Replacements at the interface of a two-helix minibinder and a nucleotidyltransferase domain

The target is a nucleotidyltransferase domain-containing protein from Micrococcales. Its site is mixed: L43, L48, I98, L101 and L114 offer greasy surface, R40 and K44 carry positive charge, D95 carries negative charge, and S47, Q51, Q94 and S111 are polar. A binder has to cover the greasy patches without leaving the charged and polar groups poorly matched.

Target sequence: MGLPALQGDYLPHGRWACSPAEVEAAFVAGRGPERAAIWRDWLKALSLLKQLVGTVPAAWLSGSFLSSKLVPGDIDSVFVVEAADLQAVRQRPQDWSIVELLAGGNGAKDSLGLNVDSYILRWCPSSGANPEPGTDYYALRGYWDDLWVRAKDSDARRESIPRRGYVEVMIDGYK

The binder is a 68-residue minibinder. Its first two helices supply most of the contacts, and a short loop joins them. Every structure and every binding effect below is computed, not measured. Each design is built on the running best, which at first is the starting design.

Starting binder sequence: PPIKDDYDPEFIKFYLNLFSKLKRYLKKNNSKDEFIIELYEIIKKRLDYLLKKSGDEEFKEIFEELKK

This is the structural model for those sequences.
């Protein structure tokens, strides 16, 4: 309905914009209690992050959760947060430490017991101008996009082939 | 590895901070957020376990005050 059909084990190559309900329909509903529990863990991580930063425009999701795998162990999530909102939280060290935990990959799993591998990607809106060319902003977007269109393979060259899709879940939206 | 049975005062301080934040979120604007409620219960149970295991009376007193 919203997302394309899987091609074999994965979404077709690309980043597919969708809603949380579309992820639920495609990868959670009727797919067993393990996926339901992982999805609830992701919603807990999201709710906590929203309390800290205010708004979360979107999240990129990938990994075996977004595949035909019967029982994935977790969900991989990059939460998109506006740079100004991150800078504001950074002025509150106790809140920032929680944001850093959610940005650290294994922090939500290791410290909160949530089956989520989470990271944060800064979004830099500008008033008619692009982010400065010398920043890591573009490199970080390219890094996640390149990583998340790859499928695991024992042959490193085959693993580098962009051959699967992932999703961008629209949460609060870009404004 | 600090999470399972290892006592680490810095992790206890982090959990106490998080517990305090979650309680505040529930009291002010988020009492209806089921996911924050579930996180609050997770962190509360984790603190109960760690503080009982550690025997650290100073952190226990802080935790009891925060529960009020």
């Amino acid at each position: 309905m919203g997302l394309p059909a899987l091609q074999g084990d994965y979404l077709p190559h690309g980043r597919w914009a969708c809603s949380p309900a579309e992820v639920e329909a495609a990868f959670v509903a009727g797919r067993g209690p393990e996926r339901a529990a992982i999805w609830r863990d992701w919603l807990k991580a999201l709710s906590l992050l929203k309390q800290l930063v205010g708004t979360v425009p979107a999240a990129w999701l990938s990994g075996s959760f977004l595949s035909s795998k019967l029982v994935p162990g977790d969900i991989d999530s990059v939460f998109v947060v506006e740079a100004a909102d991150l800078q504001a939280v950074r002025q509150r060290p106790q809140d920032w430490s929680i944001v850093e935990l959610l940005a650290g990959g294994n922090g939500a799993k290791d410290s909160l017991g949530l089956n989520v591998d989470s990271y944060i990607l800064r979004w830099c809106p500008s008033s008619g101008a692009n982010p400065e060319p010398g920043t890591d902003y573009y490199a970080l977007r390219g890094y996640w996009d390149d990583l998340w269109v790859r499928a695991k393979d024992s042959d490193a060259r085959r693993e580098s082939i962009p051959r699967r899709g992932y999703v961008e879940v629209m949460i609060d939206g870009y404004k | 590895p600090p999470i399972k049975d290892d006592y680490d005062p810095e992790f206890i301080k982090f959990y106490l901070n998080l517990f305090s934040k979650l309680k505040r979120y529930l009291k002010k604007n988020n009492s209806k957020d089921e996911f924050i409620i579930e996180l609050y219960e997770i962190i509360k149970k984790r603190l109960d376990y760690l503080l009982k295991k550690s025997g650290d009376e100073e952190f226990k007193e802080i935790f009891e005050e925060l529960k009020k």

Design 1. Relative to the running best, N17T, L22M and D33N together are predicted to weaken the association with the target. N17 sits on helix 1, where its side chain H-bonds to the backbone of target Q94 and also packs on Q94. T17 keeps only the packing. L22 (helix 1) and D33 (the loop) make marginal contacts before and after. The lost H-bond may contribute, but the three replacements are not separated. The starting design remains the running best.

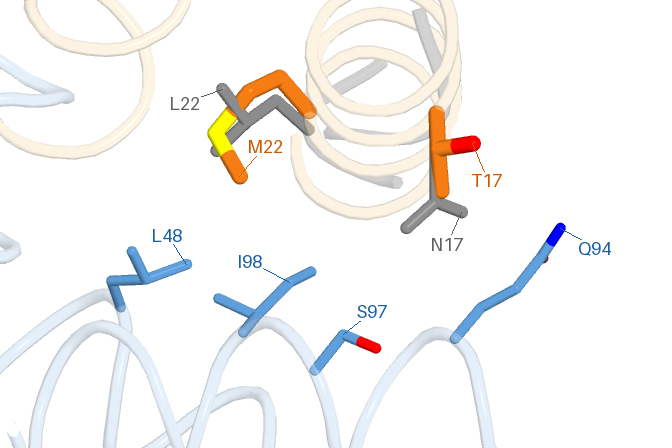
Close-up of N17T and L22M, with the old side chains in gray, the new ones in orange and target residues L48, Q94, S97 and I98 in blue. Here and below, any dashes link polar atoms that lie close in one sampled model; some don't hold up in repeat predictions, and the text doesn't count them.

Design 2. Checked F14L, K21Y and N30Q in silico; the set looks like a large binder downgrade. On helix 1, F14 packs on target S97, I98 and L101, and the smaller L14 loses I98. K21, also on helix 1, forms a salt bridge with D95. Y21 gives that up, yet packs on L48, Q51, L52, D95 and I98 and H-bonds to the backbone of Q51 and L52. N30, in the loop, has no steady contact either way. More contacts do not bring a better prediction here; the unpaired charge on D95 is a plausible cost. The running best stays.

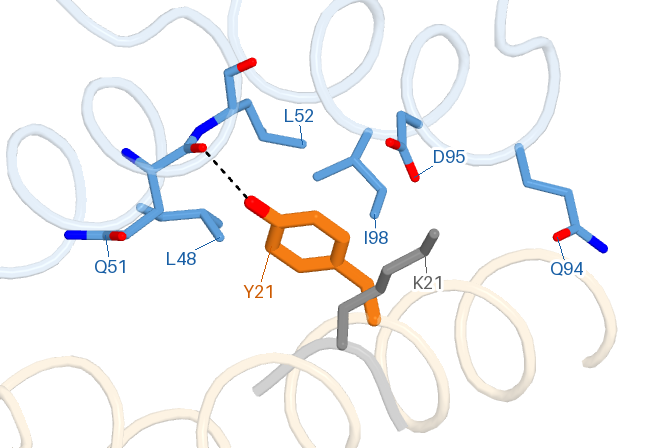
Close-up of K21Y, with target residues L48, Q51, L52, Q94, D95 and I98.

Design 3. Outcome of D33A, I36F and L39A, as predicted: strongly destabilizes the complex with the target. In the running best, I36 on helix 2 packs on target S47 and Q51, L39 about one turn further along packs on K44, L48 and L114, and D33 in the loop only grazes S47 and Q51. The variant has no reliably modelled placement, so its new contacts cannot be read. Trimming L39 to alanine removes greasy surface, which may matter, but the blame cannot be divided. The running best is kept.

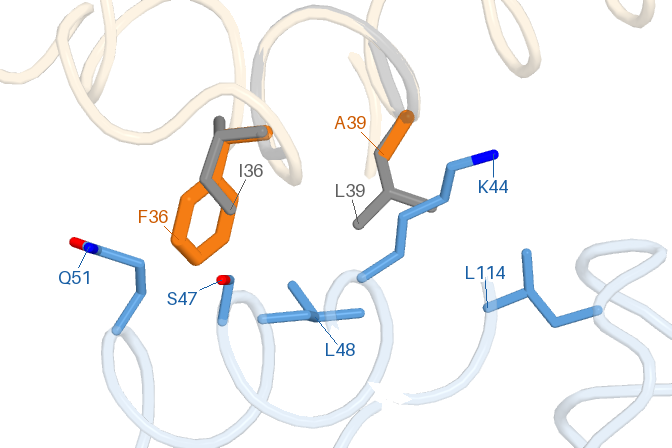
Close-up of I36F and L39A, laid onto the earlier design's pose, with target residues K44, S47, L48, Q51 and L114.

Design 4. Entry for K21R, N30L and I36H; relative to the running best, predicted binding deteriorates badly. K21 pairs with target D95, and arginine would keep the positive charge. I36 packs on S47 and Q51, where histidine is more polar than isoleucine. N30 has no steady contact to lose. The model settles on no dependable pose, so the contacts do not show which replacement does the harm. The running best carries on.

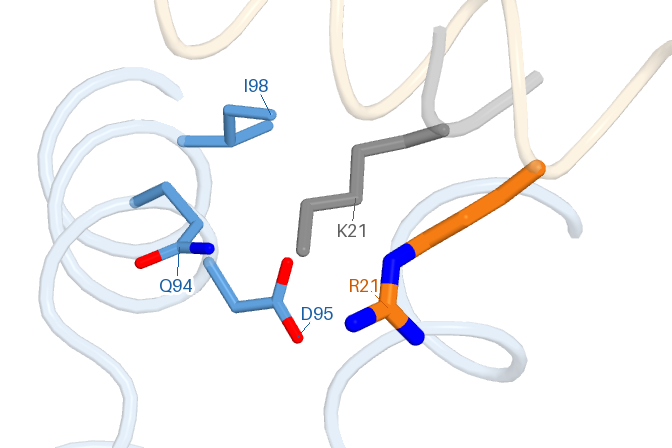
Close-up of K21R, with target residues Q94, D95 and I98.

Design 5. It is N17H with D33Y that is being evaluated, and the resulting binder is predicted to be looser on the target than the running best. H17 still packs on target Q94 and swaps the H-bond to the Q94 backbone for one to D95. Y33 in the loop gains packing and an H-bond with Q51, and binder Y25 gains an H-bond to the Q51 backbone. Against these gains, binder K21 now lies close to target R92, and two like charges repel, which may offset them. The running best is unchanged.

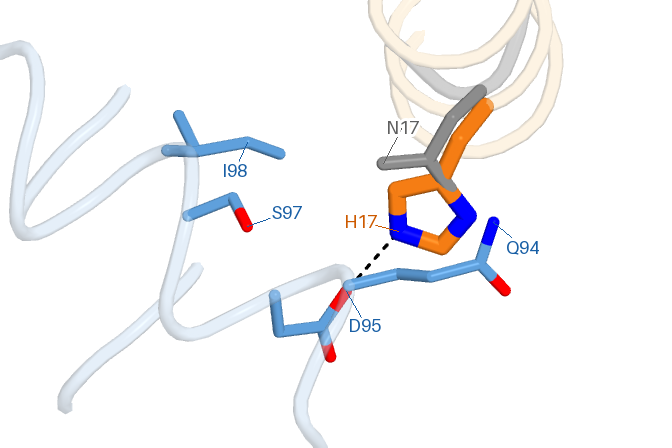
Close-up of N17H, with target residues Q94, D95, S97 and I98.

Design 6. Relative to the running best, I36V, L39Q and I42Y together are predicted to weaken the association with the target severely. All three sit on helix 2: I36 packs on target S47 and Q51, L39 on K44, L48 and L114, and I42 lies at the margin near K44, L112 and L114. No trustworthy pose emerges for the variant. Putting polar glutamine where L39 meets L48 and L114 is a reasonable suspect, though not an isolated one. The running best stays in place.

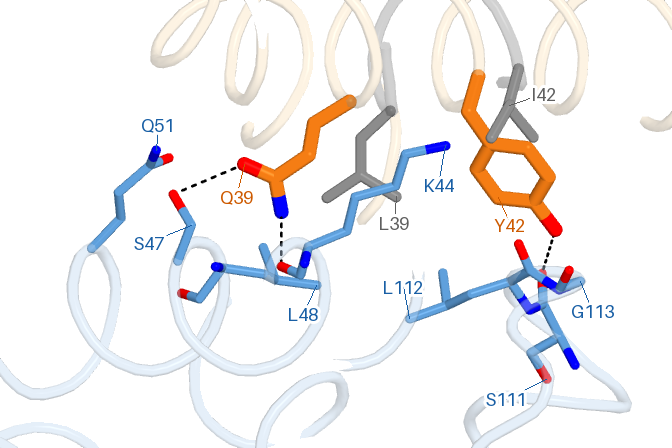
Close-up of L39Q and I42Y, with target residues K44, S47, L48, Q51, S111, L112 and G113.

Design 7. Checked N17V and N29T in silico; the pair looks like a binder upgrade. V17 loses the H-bond to the backbone of target Q94 but still packs on Q94. T29, near the end of helix 1, now touches Q51 lightly where N29 had no steady contact. Nearby, binder Y25 adds packing on L48 and K28 gains an H-bond to Q51. A greasy side chain at 17 pays less to leave water than asparagine does, which may help, but N29T shares the credit. This design becomes the running best, with V17 and T29 carried forward.

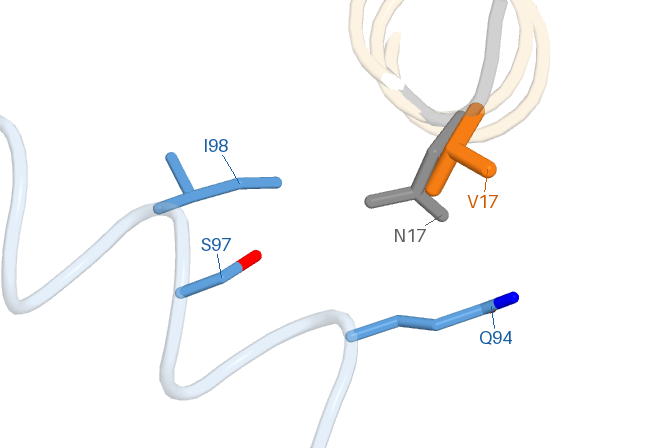
Close-up of N17V, with target residues Q94, S97 and I98.

Design 8. Outcome of L18F and I42M, as predicted: strongly destabilizes the complex with the target. L18, on helix 1, packs on target I98; the bulkier F18 reaches L48, I98 and L112. M42, on helix 2, now packs on L114. Elsewhere, F14 loses S97 and L39 loses L48, while binder P1, F11 and I36 pick up contacts with K109, S111 and Q51. The larger phenylalanine may disturb its neighbors, but the contacts alone do not account for so large a drop. The running best holds.

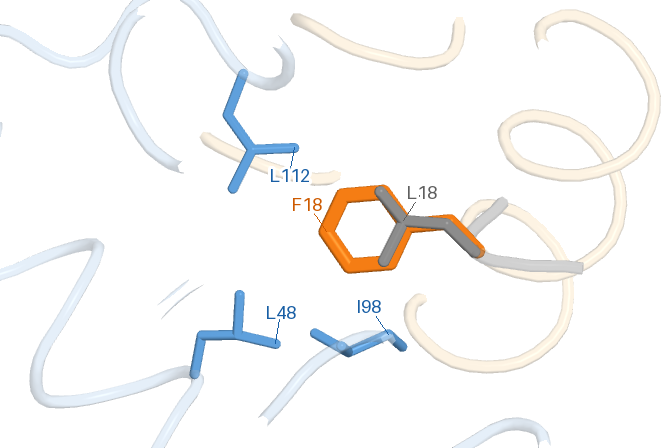
Close-up of L18F, with target residues L48, I98 and L112.

Design 9. Entry for F35L and E38F; relative to the running best, predicted binding deteriorates sharply. On helix 2, F35 packs on target R40, L43 and K44, while E38 forms salt bridges with R40 and K44. F38 would remove a negative charge facing two positive ones, a likely cost. L35 also gives up the aromatic ring, and the modelled pose is too uncertain to separate the two. The running best is retained.

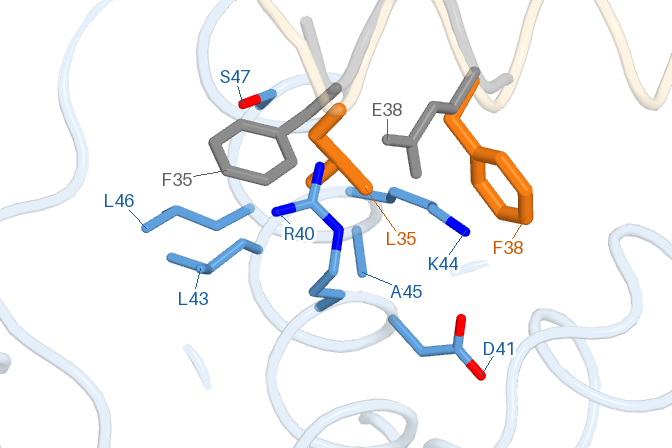
Close-up of E38F and F35L, laid onto the earlier design's pose, with target residues R40, D41, L43, K44, A45, L46 and S47.

Design 10. It is F14S, D33L and I36R that is being evaluated, and the resulting binder is predicted to be a much looser binder of the target than the running best. F14 packs on target S97, I98 and L101, I36 packs on S47, and D33 is peripheral. Small, polar serine cannot cover I98 and L101 as phenylalanine does, which probably hurts. The charged R36 may add to the damage, but no firm pose is available to check. The running best remains.

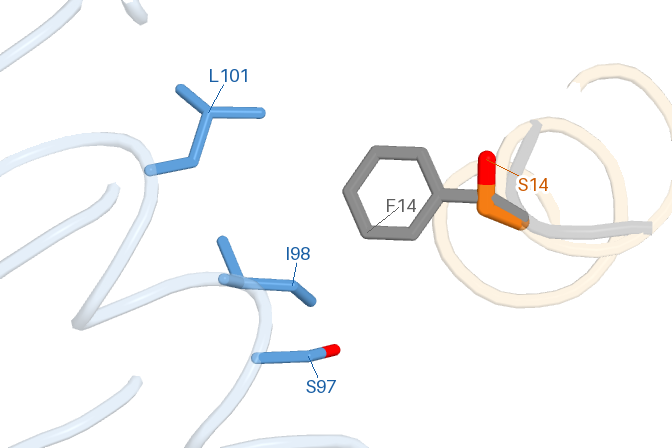
Close-up of F14S, laid onto the earlier design's pose, with target residues S97, I98 and L101.

Design 11. Relative to the running best, Y25I and E38D together are predicted to leave the association with the target about the same. On helix 1, I25 keeps packing on target Q51 but drops L48, while binder I36 picks L48 up. D38, on helix 2, keeps both salt bridges, to R40 and K44, and the packing on K44. Aspartate has the same charge as glutamate, which fits the small effect. With no gain, the running best is not replaced.

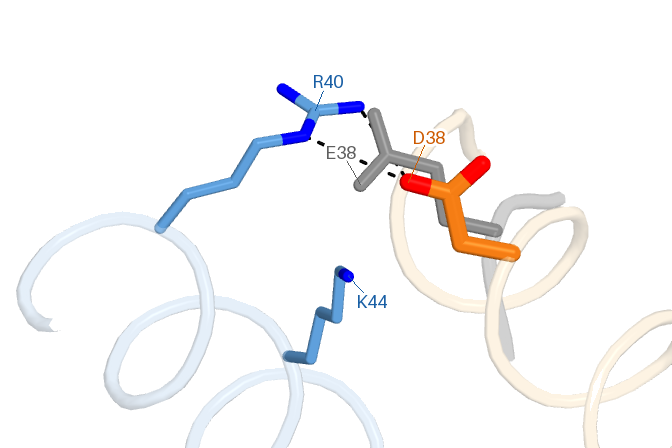
Close-up of E38D, with target residues R40 and K44.

Design 12. Checked Y25D and I42F in silico; the pair looks like a large binder downgrade. D25 retains packing on target Q51 but loses L48. F42, on helix 2, gains packing on L112. Binder K21 turns to Q51 and L52 and gives up its salt bridge with D95, and K28 loses its H-bond to Q51. A negative charge at 25 suits greasy L48 poorly and may draw K21 away from D95, though I42F is not excluded as a cause. The running best stands.

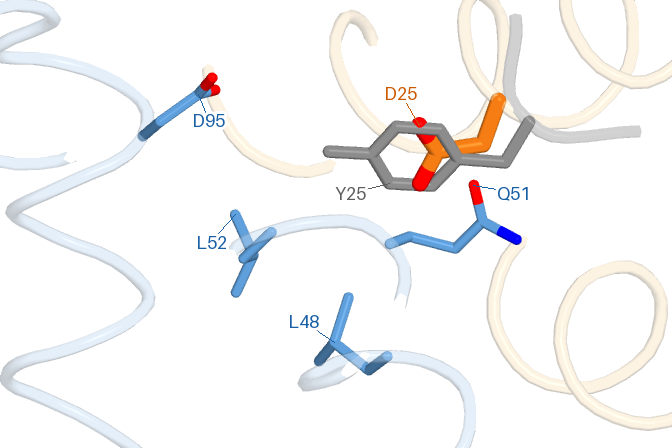
Close-up of Y25D, with target residues L48, Q51, L52 and D95.

Design 13. Outcome of Y15W and L39S, as predicted: strongly destabilizes the complex with the target. Y15, on helix 1, H-bonds to the backbone of target S111, and L39 packs on K44, L48 and L114. Serine is too small and polar to replace leucine's greasy contact, a likely part of the loss. W15 may also cost something, but the pose is not reliable enough to tell. The running best goes forward as before.

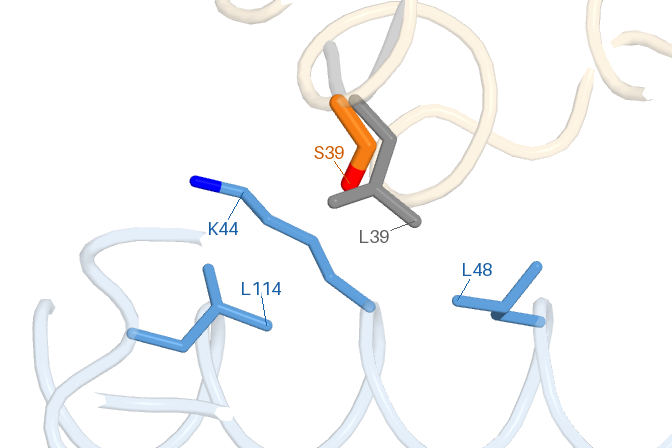
Close-up of L39S, laid onto the earlier design's pose, with target residues K44, L48 and L114.

Design 14. Entry for E38N and L39A; relative to the running best, predicted binding deteriorates greatly. These neighbors on helix 2 do different jobs: E38 pairs with target R40 and K44, and L39 packs on K44, L48 and L114. N38 is neutral and cannot form those salt bridges, while A39 offers less greasy surface. Either loss could matter, and without a confident pose they cannot be ranked. The running best is still the one to build on.

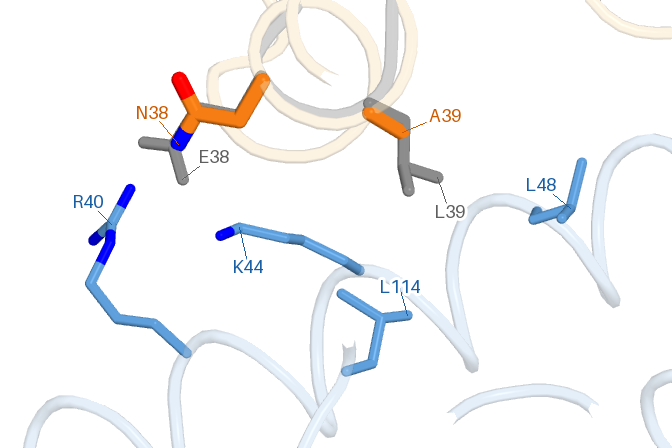
Close-up of E38N and L39A, laid onto the earlier design's pose, with target residues R40, K44, L48 and L114.

Design 15. It is I3F, V17I and F35Y that is being evaluated, and the resulting binder is predicted to be a tighter binder of the target than the running best. F3, in the loop before helix 1, packs on target S111, where I3 had no steady contact. I17 packs on Q94 as V17 did. Y35 keeps L43 and K44 but no longer packs on R40, and binder K21 adds packing on I98. The new aromatic contact at S111 may help, but the three replacements arrive together. All three are carried into the new running best.

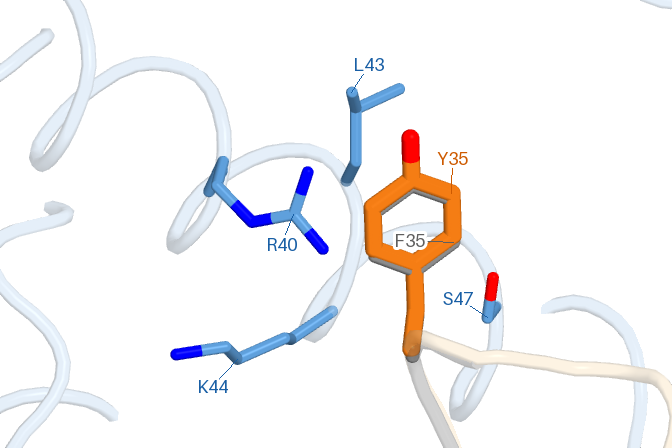
Close-up of F35Y, with target residues R40, L43, K44 and S47.

Design 16. Relative to the running best, K4L and Y25I together are predicted to leave the association with the target roughly unaltered. K4, in the loop before helix 1, has no steady contact, and neither does L4. I25 again keeps target Q51 and loses L48. Binder I36 gains L48 and L39 gains K44, while K21 loses its packing on Q94. These small exchanges may cancel out. The running best is not displaced.

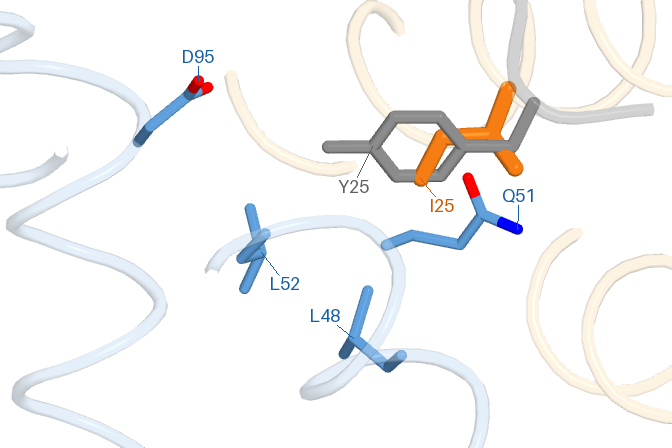
Close-up of Y25I, with target residues L48, Q51, L52 and D95.

Design 17. Checked K4L and D8L in silico; the pair looks like a binder downgrade. Both positions lie in the loop before helix 1, and neither has a steady target contact before or after. Binder F3 loses its packing on target S111, while L39 gains K44 and R46 gains H-bonds to the backbone of D110 and S111. The contacts do not clearly explain the result. K4L was also present in the roughly neutral design 16, so D8L is the likelier source, without proof. The running best is unchanged.

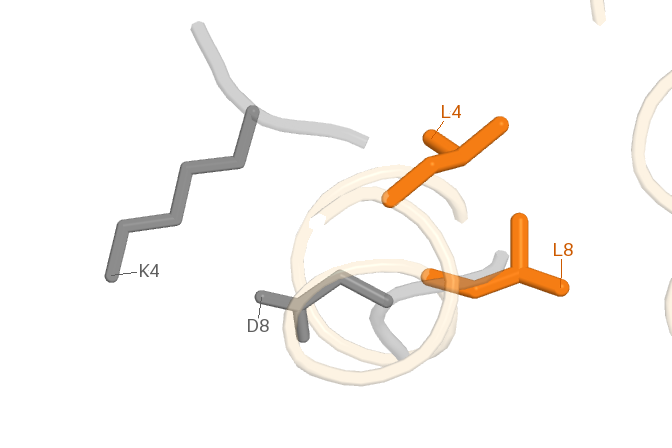
Close-up of K4L and D8L, with the old binder laid onto the new pose; no target residue is close enough to be drawn.

The overall best is therefore design 15, predicted to bind better than the starting design. It differs from the start by I3F, N17I, N29T and F35Y.

Final binder sequence: PPFKDDYDPEFIKFYLILFSKLKRYLKKTNSKDEYIIELYEIIKKRLDYLLKKSGDEEFKEIFEELKK

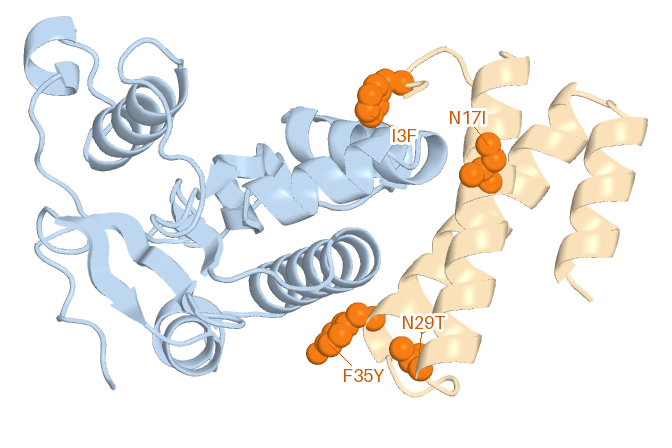
The whole final complex, with the target pale blue, the binder pale orange, and the side chains that differ from the start as orange spheres.

What this target wants from a binder, as the predictions favor it, is a greasy core framed by matched charges. On helix 1, F14 and L18 cover I98, with F14 also reaching L101; every replacement tried at either position falls in a design predicted to be much weaker, always with company. K21 faces D95, and neither tyrosine nor arginine succeeds there, though neither is tested alone. Position 17, beside Q94, appears to favor valine or isoleucine over asparagine, threonine or histidine, again only in combinations. Position 25 tolerates tyrosine or isoleucine, while aspartate appears in a design with a much poorer prediction.

On helix 2, L39 should stay greasy and full-sized against L48 and L114: alanine, glutamine and serine all occur in designs predicted to be much weaker. I36 is best left alone on present evidence. Position 38 seems to need a negative charge for R40 and K44, and aspartate serves about as well as glutamate. Position 35 accepts phenylalanine or tyrosine against L43 and K44. At the edge, an aromatic at position 3 is worth keeping near S111. The main things to avoid are polar or undersized side chains on the greasy patches, loss of charge opposite R40, K44 or D95, and the assumption that more contacts always bring a better prediction.